The starting design was an antibody Fv modelled against an EfeO-type cupredoxin-like domain-containing protein from Azospirillum.

Target sequence: MSAAASPTLAGDDPSFIIEFNDGTMSPQRLEVPADTRFELRLVNKGRTPAEFESLPLRKEKVLAPESESFMVIKGLDPGEYPFFDDFHPEAPPAVLVAK

Starting design: VH: EVQLQESGPSLVKPSQTLSLTCSVTGDSVTRNYWSWIRKFPGNKLEYMGYIGILGDTGYHPSLKSRISITRDTSKNQYYLQLNSVTTEDTATYYCARFSFDYWGQGTSVTVSS VL: DIVLTQSPATLSVTPGDSVSLSCRASQSIDEKLHWYQQKSHESPRLLIKYVKYLMSGIPSRFSGSGSGTDFTLSINSVETEDFGMYFCQQKYDQQYTFGGGTKLEIK

The predicted pose of the binder on its target:
């Protein structure tokens, strides 16, 4: 018999980092918790603009050269969510994997 | 070095299905998002929709009931099908990478009896 | 639906003039606006993303400004290769609407 979850104590949202560098993105595959609110910290270490863009997530954020930003993602169903840098579309796309 | 080229009929009769092919070289149809855009007489451009990395699609709401975008990864091509065409679908059709940095040369399609 | 209104419809200038092309959105689109050039018998060419980010290979005489509903493409010292059509496009919603265009022509 599974126990019904009681309200849990409030805690910090999990936080994950994606780095952009003039046409590279790291990591290429990022595992995140499914059905959980989390934070993405976006770091552009490059000298050119970058963009986090994901059509399945309906999220986009433009990053000026040598800048940082963040976004909050509210509960994803399990699955894969590709993202790409639309300022460097020649670069391989990366993926968020929710599980 | 990315190149896109549209191909298909230049004349389609009303009520038929318009089918166009975009052939891609220098990139992979599975590694990016790929779009169809059309330009009507009078210079009006309309974004029609895309096919994405997972084969996922998104369509302009006004076309959603009659548009289909598909791909063939072995040929590195993607396709437009537009059902039940009318003379209002007469346009130059372009394929383009979703970032809009590479476009095909366009193909003129006339819908006429 | 978001409507983009470009003005003027035609702009006649002499090479060396500096010009501004207007794009007005029917609602705020933040800074989610792109600019394209299309010369006769060519496909559109992306000039500027997100108001102000100039694409690689586009001359620095092109620049963009604006936010919300009012946007401007500026060309300092127009050159003969700059004549043609200019379109704005919004990327705020999934319609990705284009403006009706401004024709830049030689006076």
């Amino acid at each position: 018999m599974s126990a019904a979850a009681s309200p849990t104590l409030a805690g910090d949202d999990p936080s994950f980092i994606i780095e952009f560098n003039d046409g590279t993105m790291s990591p290429q595959r990022l595992e995140v918790p499914a059905d959980t609110r989390f934070e993405l910290r976006l770091v552009n270490k490059g000298r050119t603009p970058a963009e986090f863009e994901s059509l399945p997530l309906r999220k986009e954020k433009v990053l000026a050269p040598e800048s940082e930003s963040f976004m909050v993602i509210k509960g994803l169903d399990p699955g894969e969510y590709p993202f790409f840098d639309d300022f460097h579309p020649e670069a391989p796309p990366a993926v968020l994997v929710a599980k | 070095e990315v190149q896109l080229q549209e191909s298909g009929p230049s004349l389609v009769k009303p009520s038929q299905t318009l089918s166009l092919t975009c052939s891609v070289t220098g990139d992979s149809v599975t590694r990016n998002y790929w779009s169809w855009i059309r330009k009507f007489p009078g210079n009006k451009l309309e974004y029609m929709g895309y096919i994405g990395i997972l084969g996922d699609t998104g369509y302009h709401p006004s076309l959603k009931s009659r548009i289909s975008i598909t791909r063939d990864t072995s040929k590195n091509q993607y396709y437009l099908q537009l059902n039940s065409v009318t003379t209002e679908d007469t346009a130059t059709y372009y394929c383009a990478r979703f970032s809009f940095d590479y476009w095909g040369q366009g193909t003129s399609v006339t819908v006429s009896s | 639906d978001i409507v983009l209104t470009q003005s003027p419809a035609t702009l006649s200038v002499t090479p060396g003039d500096s010009v501004s092309l207007s794009c007005r959105a029917s609602q705020s689109i933040d800074e989610k606006l792109h600019w394209y050039q299309q010369k006769s018998h060519e496909s559109p060419r992306l000039l500027i993303k997100y108001v102000k980010y100039l694409m690689s290979g586009i001359p620095s005489r092109f620049s963009g400004s604006g936010s919300g509903t009012d946007f401007t493409l500026s060309i300092n010292s127009v050159e003969t290769e700059d004549f043609g059509m200019y379109f704005c496009q919004q990327k705020y919603d999934q319609q990705y609407t284009f403006g009706g265009g401004t024709k830049l022509e030689i006076k």

All structures and binding outcomes described here were computed, not measured. Numbering is sequential along each chain. Binder residues are labelled heavy or light, and unlabelled residues belong to the target.

The heavy chain covered a nonpolar patch: heavy Tyr33 and Phe98 lay against Leu55 and Phe84, heavy Tyr50 against Leu55, heavy Ile53 and Leu54 around Pro82, and heavy Arg97 and Ser99 against Pro89. The light chain faced a more acidic surface. Light Lys32, Lys49 and Lys91 formed salt bridges among Glu53, Glu60 and Asp86, while light Tyr50 and Tyr53 rested on Val62 and Phe87. This design was the first reference, and each variant was compared with the best design up to that point.

## Variant 1

Heavy Phe98Tyr added a hydroxyl to the CDR-H3 ring that contacted Leu55 and Phe84. The mutation seemed to help predicted binding, and the variant became the reference. The tyrosine kept both contacts and hydrogen-bonded to Glu53, probably suiting a site where nonpolar surface borders a carboxylate.

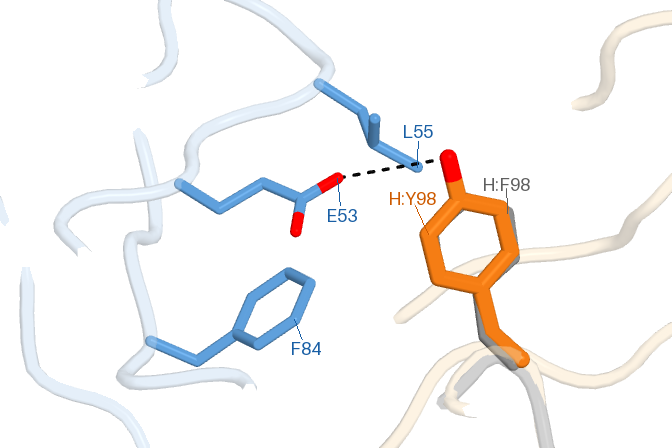
Heavy Phe98Tyr, with the old side chain gray, the new one orange, and target Glu53, Leu55 and Phe84 blue. Only one of the repeated predictions is pictured each time, with dashes for its possible hydrogen bonds; only those that persist from model to model count as bonds in the text.

## Variant 2

Heavy Asn32Arg, at a CDR-H1 residue that grazed Pro89, was paired with light Ile29Val, which lay off the interface. The pair rendered the binder more potent in prediction and was carried forward. The arginine hydrogen-bonded to the backbone of Pro89, Glu90 and Ala91, while the valine made no stable contact. Heavy Ser99 also gained a bond to Asp86, and heavy Asp101 met Pro89. Arginine's reach and multiple donors offered the likeliest explanation, although neither mutation was tested alone.

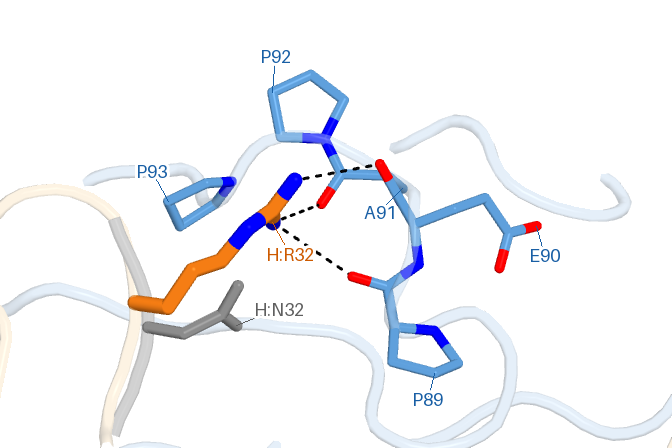
Heavy Asn32Arg beside the target loop from Pro89 to Pro93.

## Variant 3

Heavy Ser99Asn replaced the CDR-H3 serine that bonded to Asp86 and touched Pro89, and light Tyr53Phe altered a CDR-L2 ring lying on Pro49, Val62 and Phe87. The combination appeared strongly detrimental to modelled binding and was dropped. The phenylalanine kept the ring contacts, whereas the asparagine lay against Asp86 and Pro89 without the hydrogen bond. A poor fit of the larger amide was plausible.

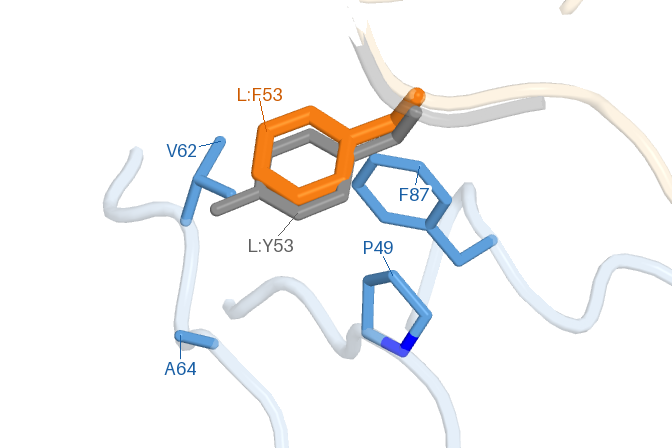
Light Tyr53Phe with target Pro49, Val62 and Phe87.

## Variant 4

Light Lys49Thr/Tyr53His changed the same ring and a framework lysine that paired with Asp86 and touched Phe87. In the computed complex, this variant bound far less favorably than the reference, which stood. The threonine made no stable contact, the histidine lost Val62, and heavy Tyr98 lost its bond to Glu53. The smaller side chains probably left the surface around Phe87 less well covered.

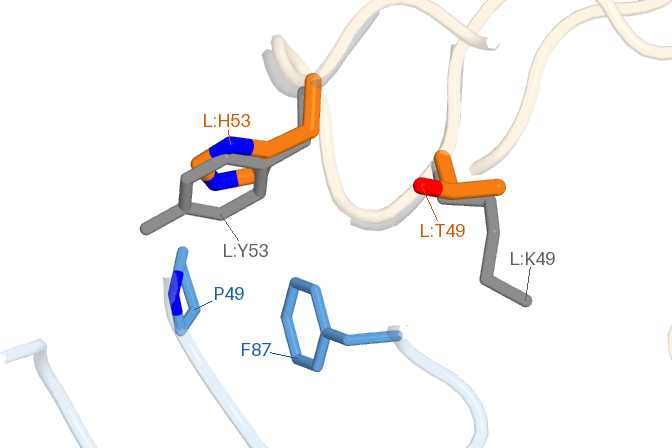
Light Lys49Thr/Tyr53His near target Pro49 and Phe87, with the old binder superimposed on the new pose.

## Variant 5

Light Val51Ala shortened a CDR-L2 residue with no lasting target contact. It made for an essentially unchanged binder in prediction and was not adopted. The alanine also stayed clear of the target, which probably explained the tolerance.

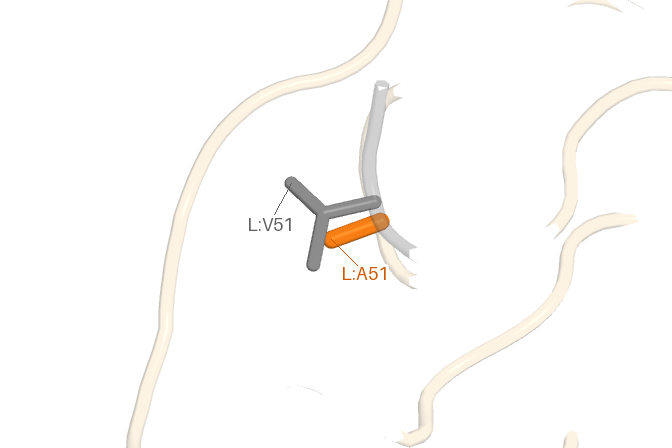
Light Val51Ala, with no target residue near enough to draw.

## Variant 6

Heavy Arg32Lys/Asp56Glu/Tyr98His was combined with light Val51Ala. The arginine had held the Pro89 loop, the aspartate had brushed Pro56, and the tyrosine had engaged Glu53, Leu55 and Phe84. The set seemed to hurt predicted binding and was discarded. The lysine only skimmed the loop, the histidine kept just Leu55, and the glutamate remained marginal. The loss probably arose at heavy positions 32 and 98, though their effects were not separated.

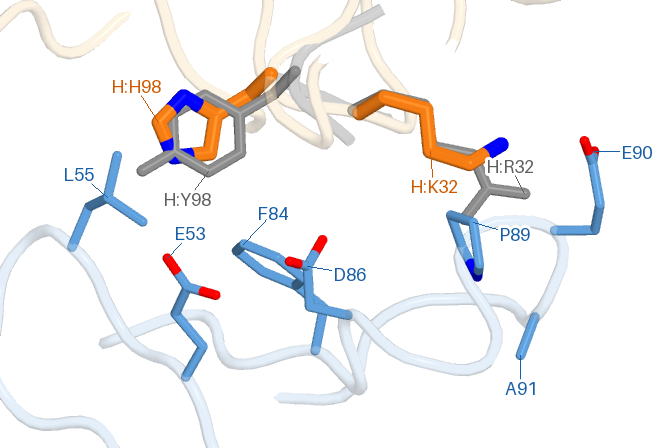
Heavy Arg32Lys/Tyr98His with target Glu53, Leu55, Phe84 and Pro89 to Ala91.

## Variant 7

Light Lys52Ser/Asp93Asn removed charges from CDR-L2 and CDR-L3 residues that had no persistent target contact. It rendered the modelled binder neither appreciably more nor less potent, so the reference was retained. Neither new side chain engaged the target.

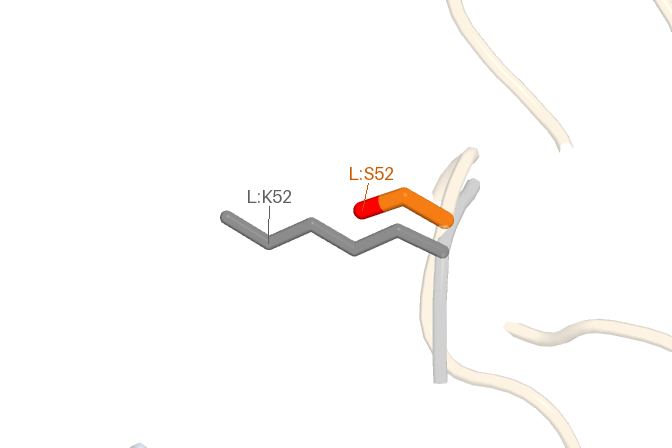
Light Lys52Ser, with no target residue within drawing distance.

## Variant 8

Heavy Ser99Asn, at the serine contacting Asp86 and Pro89, was paired with light Tyr96Ile, at a CDR-L3 residue that grazed Leu55. The pair appeared detrimental to predicted binding and was not kept. The asparagine touched only Pro89, the isoleucine made no stable contact, and heavy Tyr98 lost its bond to Glu53. This suggested a disturbed seating of CDR-H3, which new salt bridges from light Lys91 did not offset.

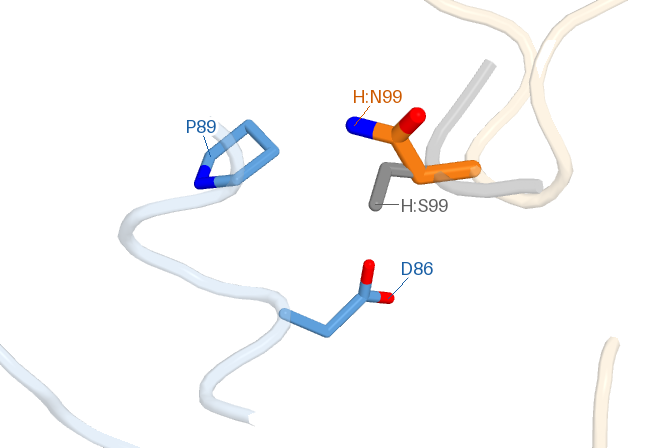
Heavy Ser99Asn with target Asp86 and Pro89.

## Variant 9

Heavy Tyr33Met replaced a CDR-H1 ring resting on Leu55 and Phe84. It came with light Tyr92Ile/Asp93Asn/Tyr96Ala, at CDR-L3 positions where only the last had even brushed the target. In the computed complex, this variant bound more favorably than the reference and replaced it.

The methionine kept both nonpolar contacts. Light Asn93 formed a backbone hydrogen bond with Glu60, light Ile92 grazed that residue, and light Ala96 made no stable contact. Light Lys32 gained Val62 and a salt bridge to Glu51, although light Lys49 lost its bridge to Asp86. Removing bulky rings may have let the light chain settle differently, but no single mutation could be credited.

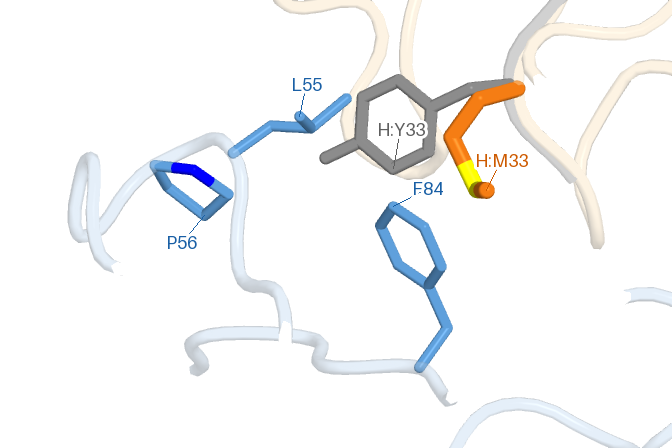
Heavy Tyr33Met with target Leu55, Pro56 and Phe84.

## Variant 10

Heavy Asp101Lys reversed the charge of a CDR-H3 residue lying against Pro89. It made for a much worse predicted binder and was rejected. The lysine kept Pro89 and formed a salt bridge with Glu90, but heavy Ser99 lost both Asp86 and Pro89. The new ion pair apparently could not compensate for unsettling the neighboring serine.

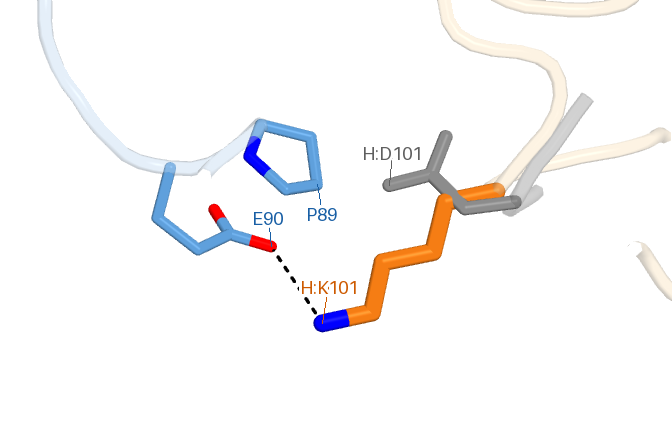
Heavy Asp101Lys with target Pro89 and Glu90.

## Variant 11

Heavy Arg31Leu/Arg32His/Ile53Phe/Ser99Thr changed residues that, respectively, grazed Pro93, held the Pro89 loop, lay on Pro82 and Pro93, and bonded to Asp86. The set seemed to hurt modelled binding severely, and the reference stood. The leucine, phenylalanine and threonine added packing, but the histidine bonded only to Pro89, and the CDR-H3 hydrogen bonds to Glu53 and Asp86 disappeared. Extra nonpolar contact was probably a poor exchange for those bonds.

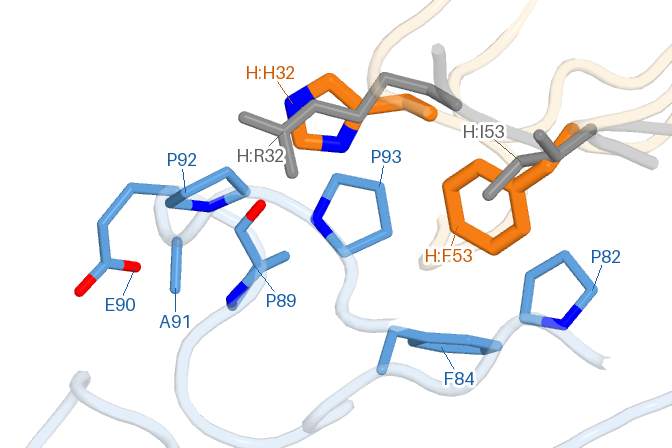
Heavy Arg32His/Ile53Phe with target Pro82, Phe84 and Pro89 to Pro93.

## Variant 12

Heavy Ser99Asn alone replaced the serine contacting Asp86 and Pro89. It rendered the binder far less potent in prediction and was dropped. The asparagine hydrogen-bonded to both Glu53 and Asp86, yet neither it nor heavy Asp101 retained Pro89. Asparagine had now fared poorly with and without a bond to Asp86, suggesting that serine's small size mattered beyond its hydrogen bonding.

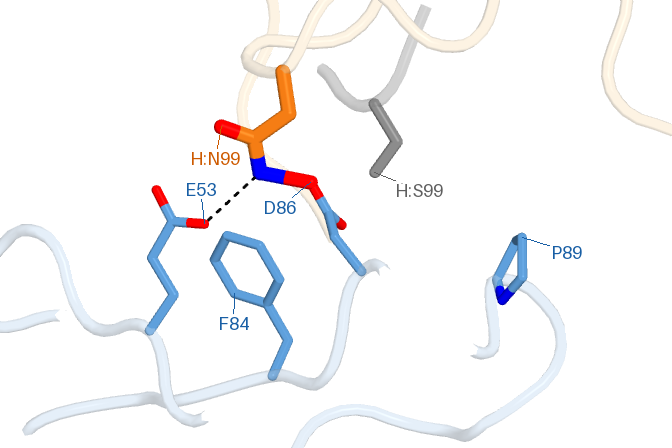
Heavy Ser99Asn with target Glu53, Phe84, Asp86 and Pro89.

## Variant 13

Heavy Leu54Met changed a CDR-H2 residue seated against Pro56 and Pro82. It appeared strongly detrimental to computed binding and was not retained. The methionine kept only Pro82, and light Gln94 lost a hydrogen bond to Arg58. Branched leucine may have fitted the prolines better, but the contacts did not fully explain so large a loss.

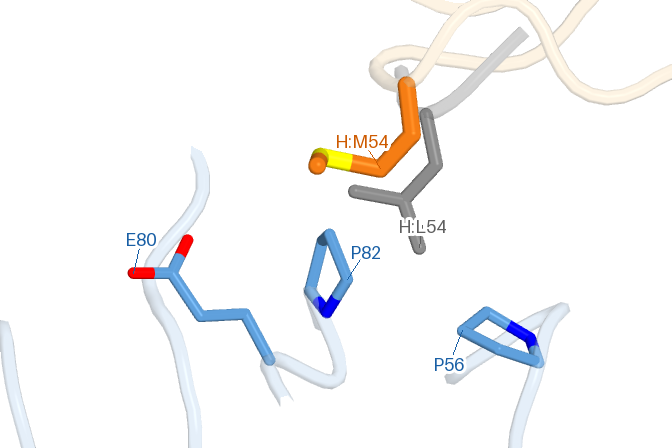
Heavy Leu54Met with target Pro56, Glu80 and Pro82.

## Variant 14

Light Tyr50Arg/Asn93Thr replaced a tyrosine that bonded to Glu51 and lay on Asp86 and Phe87, along with the asparagine bonded to Glu60. In the modelled complex, this variant bound far less favorably than the reference and was discarded. The arginine paired with Glu51 and Glu60 and touched Val62 and Phe87, but the threonine made no stable contact. Light Lys32 lost Glu51, and heavy Tyr98 lost its bond to Glu53. The added cation may have competed with an existing partner for Glu51.

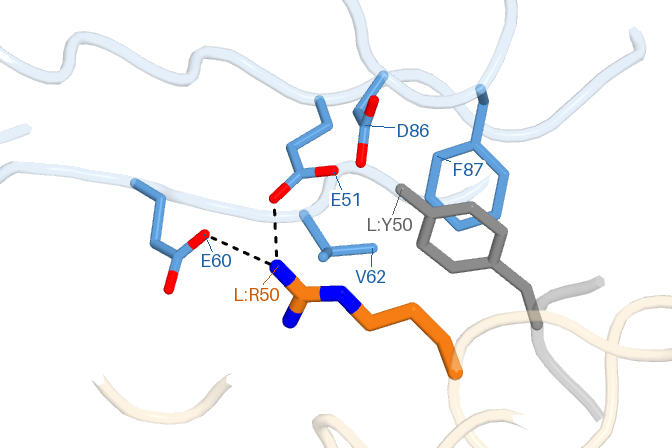
Light Tyr50Arg with target Glu51, Glu60, Val62, Asp86 and Phe87.

## Variant 15

Heavy Ser99Arg and light Asn93Leu replaced residues hydrogen-bonded to Asp86 and Glu60, respectively. Together they made for a much worse predicted binder and were rejected. The complex could not be placed reliably, so no new contacts were assigned. Crowding at heavy position 99 would fit the earlier results but remained conjecture.

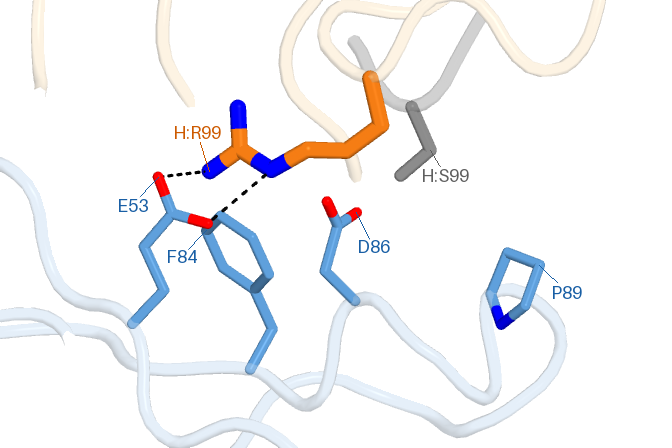
Heavy Ser99Arg with target Glu53, Phe84, Asp86 and Pro89.

## Final design and target preferences

Variant 9 was the best overall, with a confidently modelled interface and far better predicted binding than the starting design. It carried heavy Asn32Arg/Tyr33Met/Phe98Tyr and light Ile29Val/Tyr92Ile/Asp93Asn/Tyr96Ala.

Final design: VH: EVQLQESGPSLVKPSQTLSLTCSVTGDSVTRRMWSWIRKFPGNKLEYMGYIGILGDTGYHPSLKSRISITRDTSKNQYYLQLNSVTTEDTATYYCARYSFDYWGQGTSVTVSS VL: DIVLTQSPATLSVTPGDSVSLSCRASQSVDEKLHWYQQKSHESPRLLIKYVKYLMSGIPSRFSGSGSGTDFTLSINSVETEDFGMYFCQQKINQQATFGGGTKLEIK

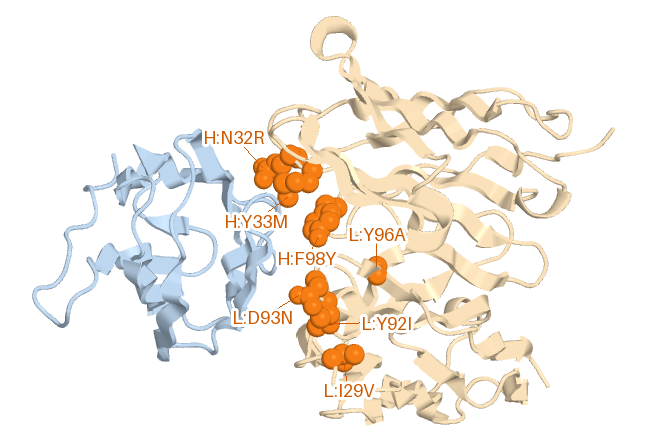
The final complex, with the target pale blue, the binder pale orange, and side chains that differ from the start as orange spheres.

The predictions favored nonpolar cover for Leu55, Phe84 and the nearby prolines, bordered by well-placed hydrogen bonds. On the heavy chain, this meant a long, multiple-donor arginine at 32 for the Pro89 loop backbone, a tyrosine at 98 to combine packing with a bond to Glu53, and a small serine at 99 beside Asp86. Heavy Met33, Tyr50, Ile53 and Leu54 supplied the nonpolar surface, and aspartate was preferred to lysine at heavy 101.

On the light chain, the favored arrangement placed light Lys49, Tyr50 and Tyr53 around Phe87, with light Lys32 pairing with Glu51 and Glu60. Light Asn93 bonded to Glu60, and light Gln94 to Leu55 and Arg58. Light positions 51 and 52 tolerated the smaller residues tried.

The predictions disfavored methionine at heavy 54 and every variant that enlarged heavy Ser99 or replaced heavy Arg32 or the light residues around Phe87, although most of those carried several mutations. Despite the acidic surface, added positive charge was not reliably favored: variants that gained salt bridges while losing established hydrogen bonds were predicted to bind worse.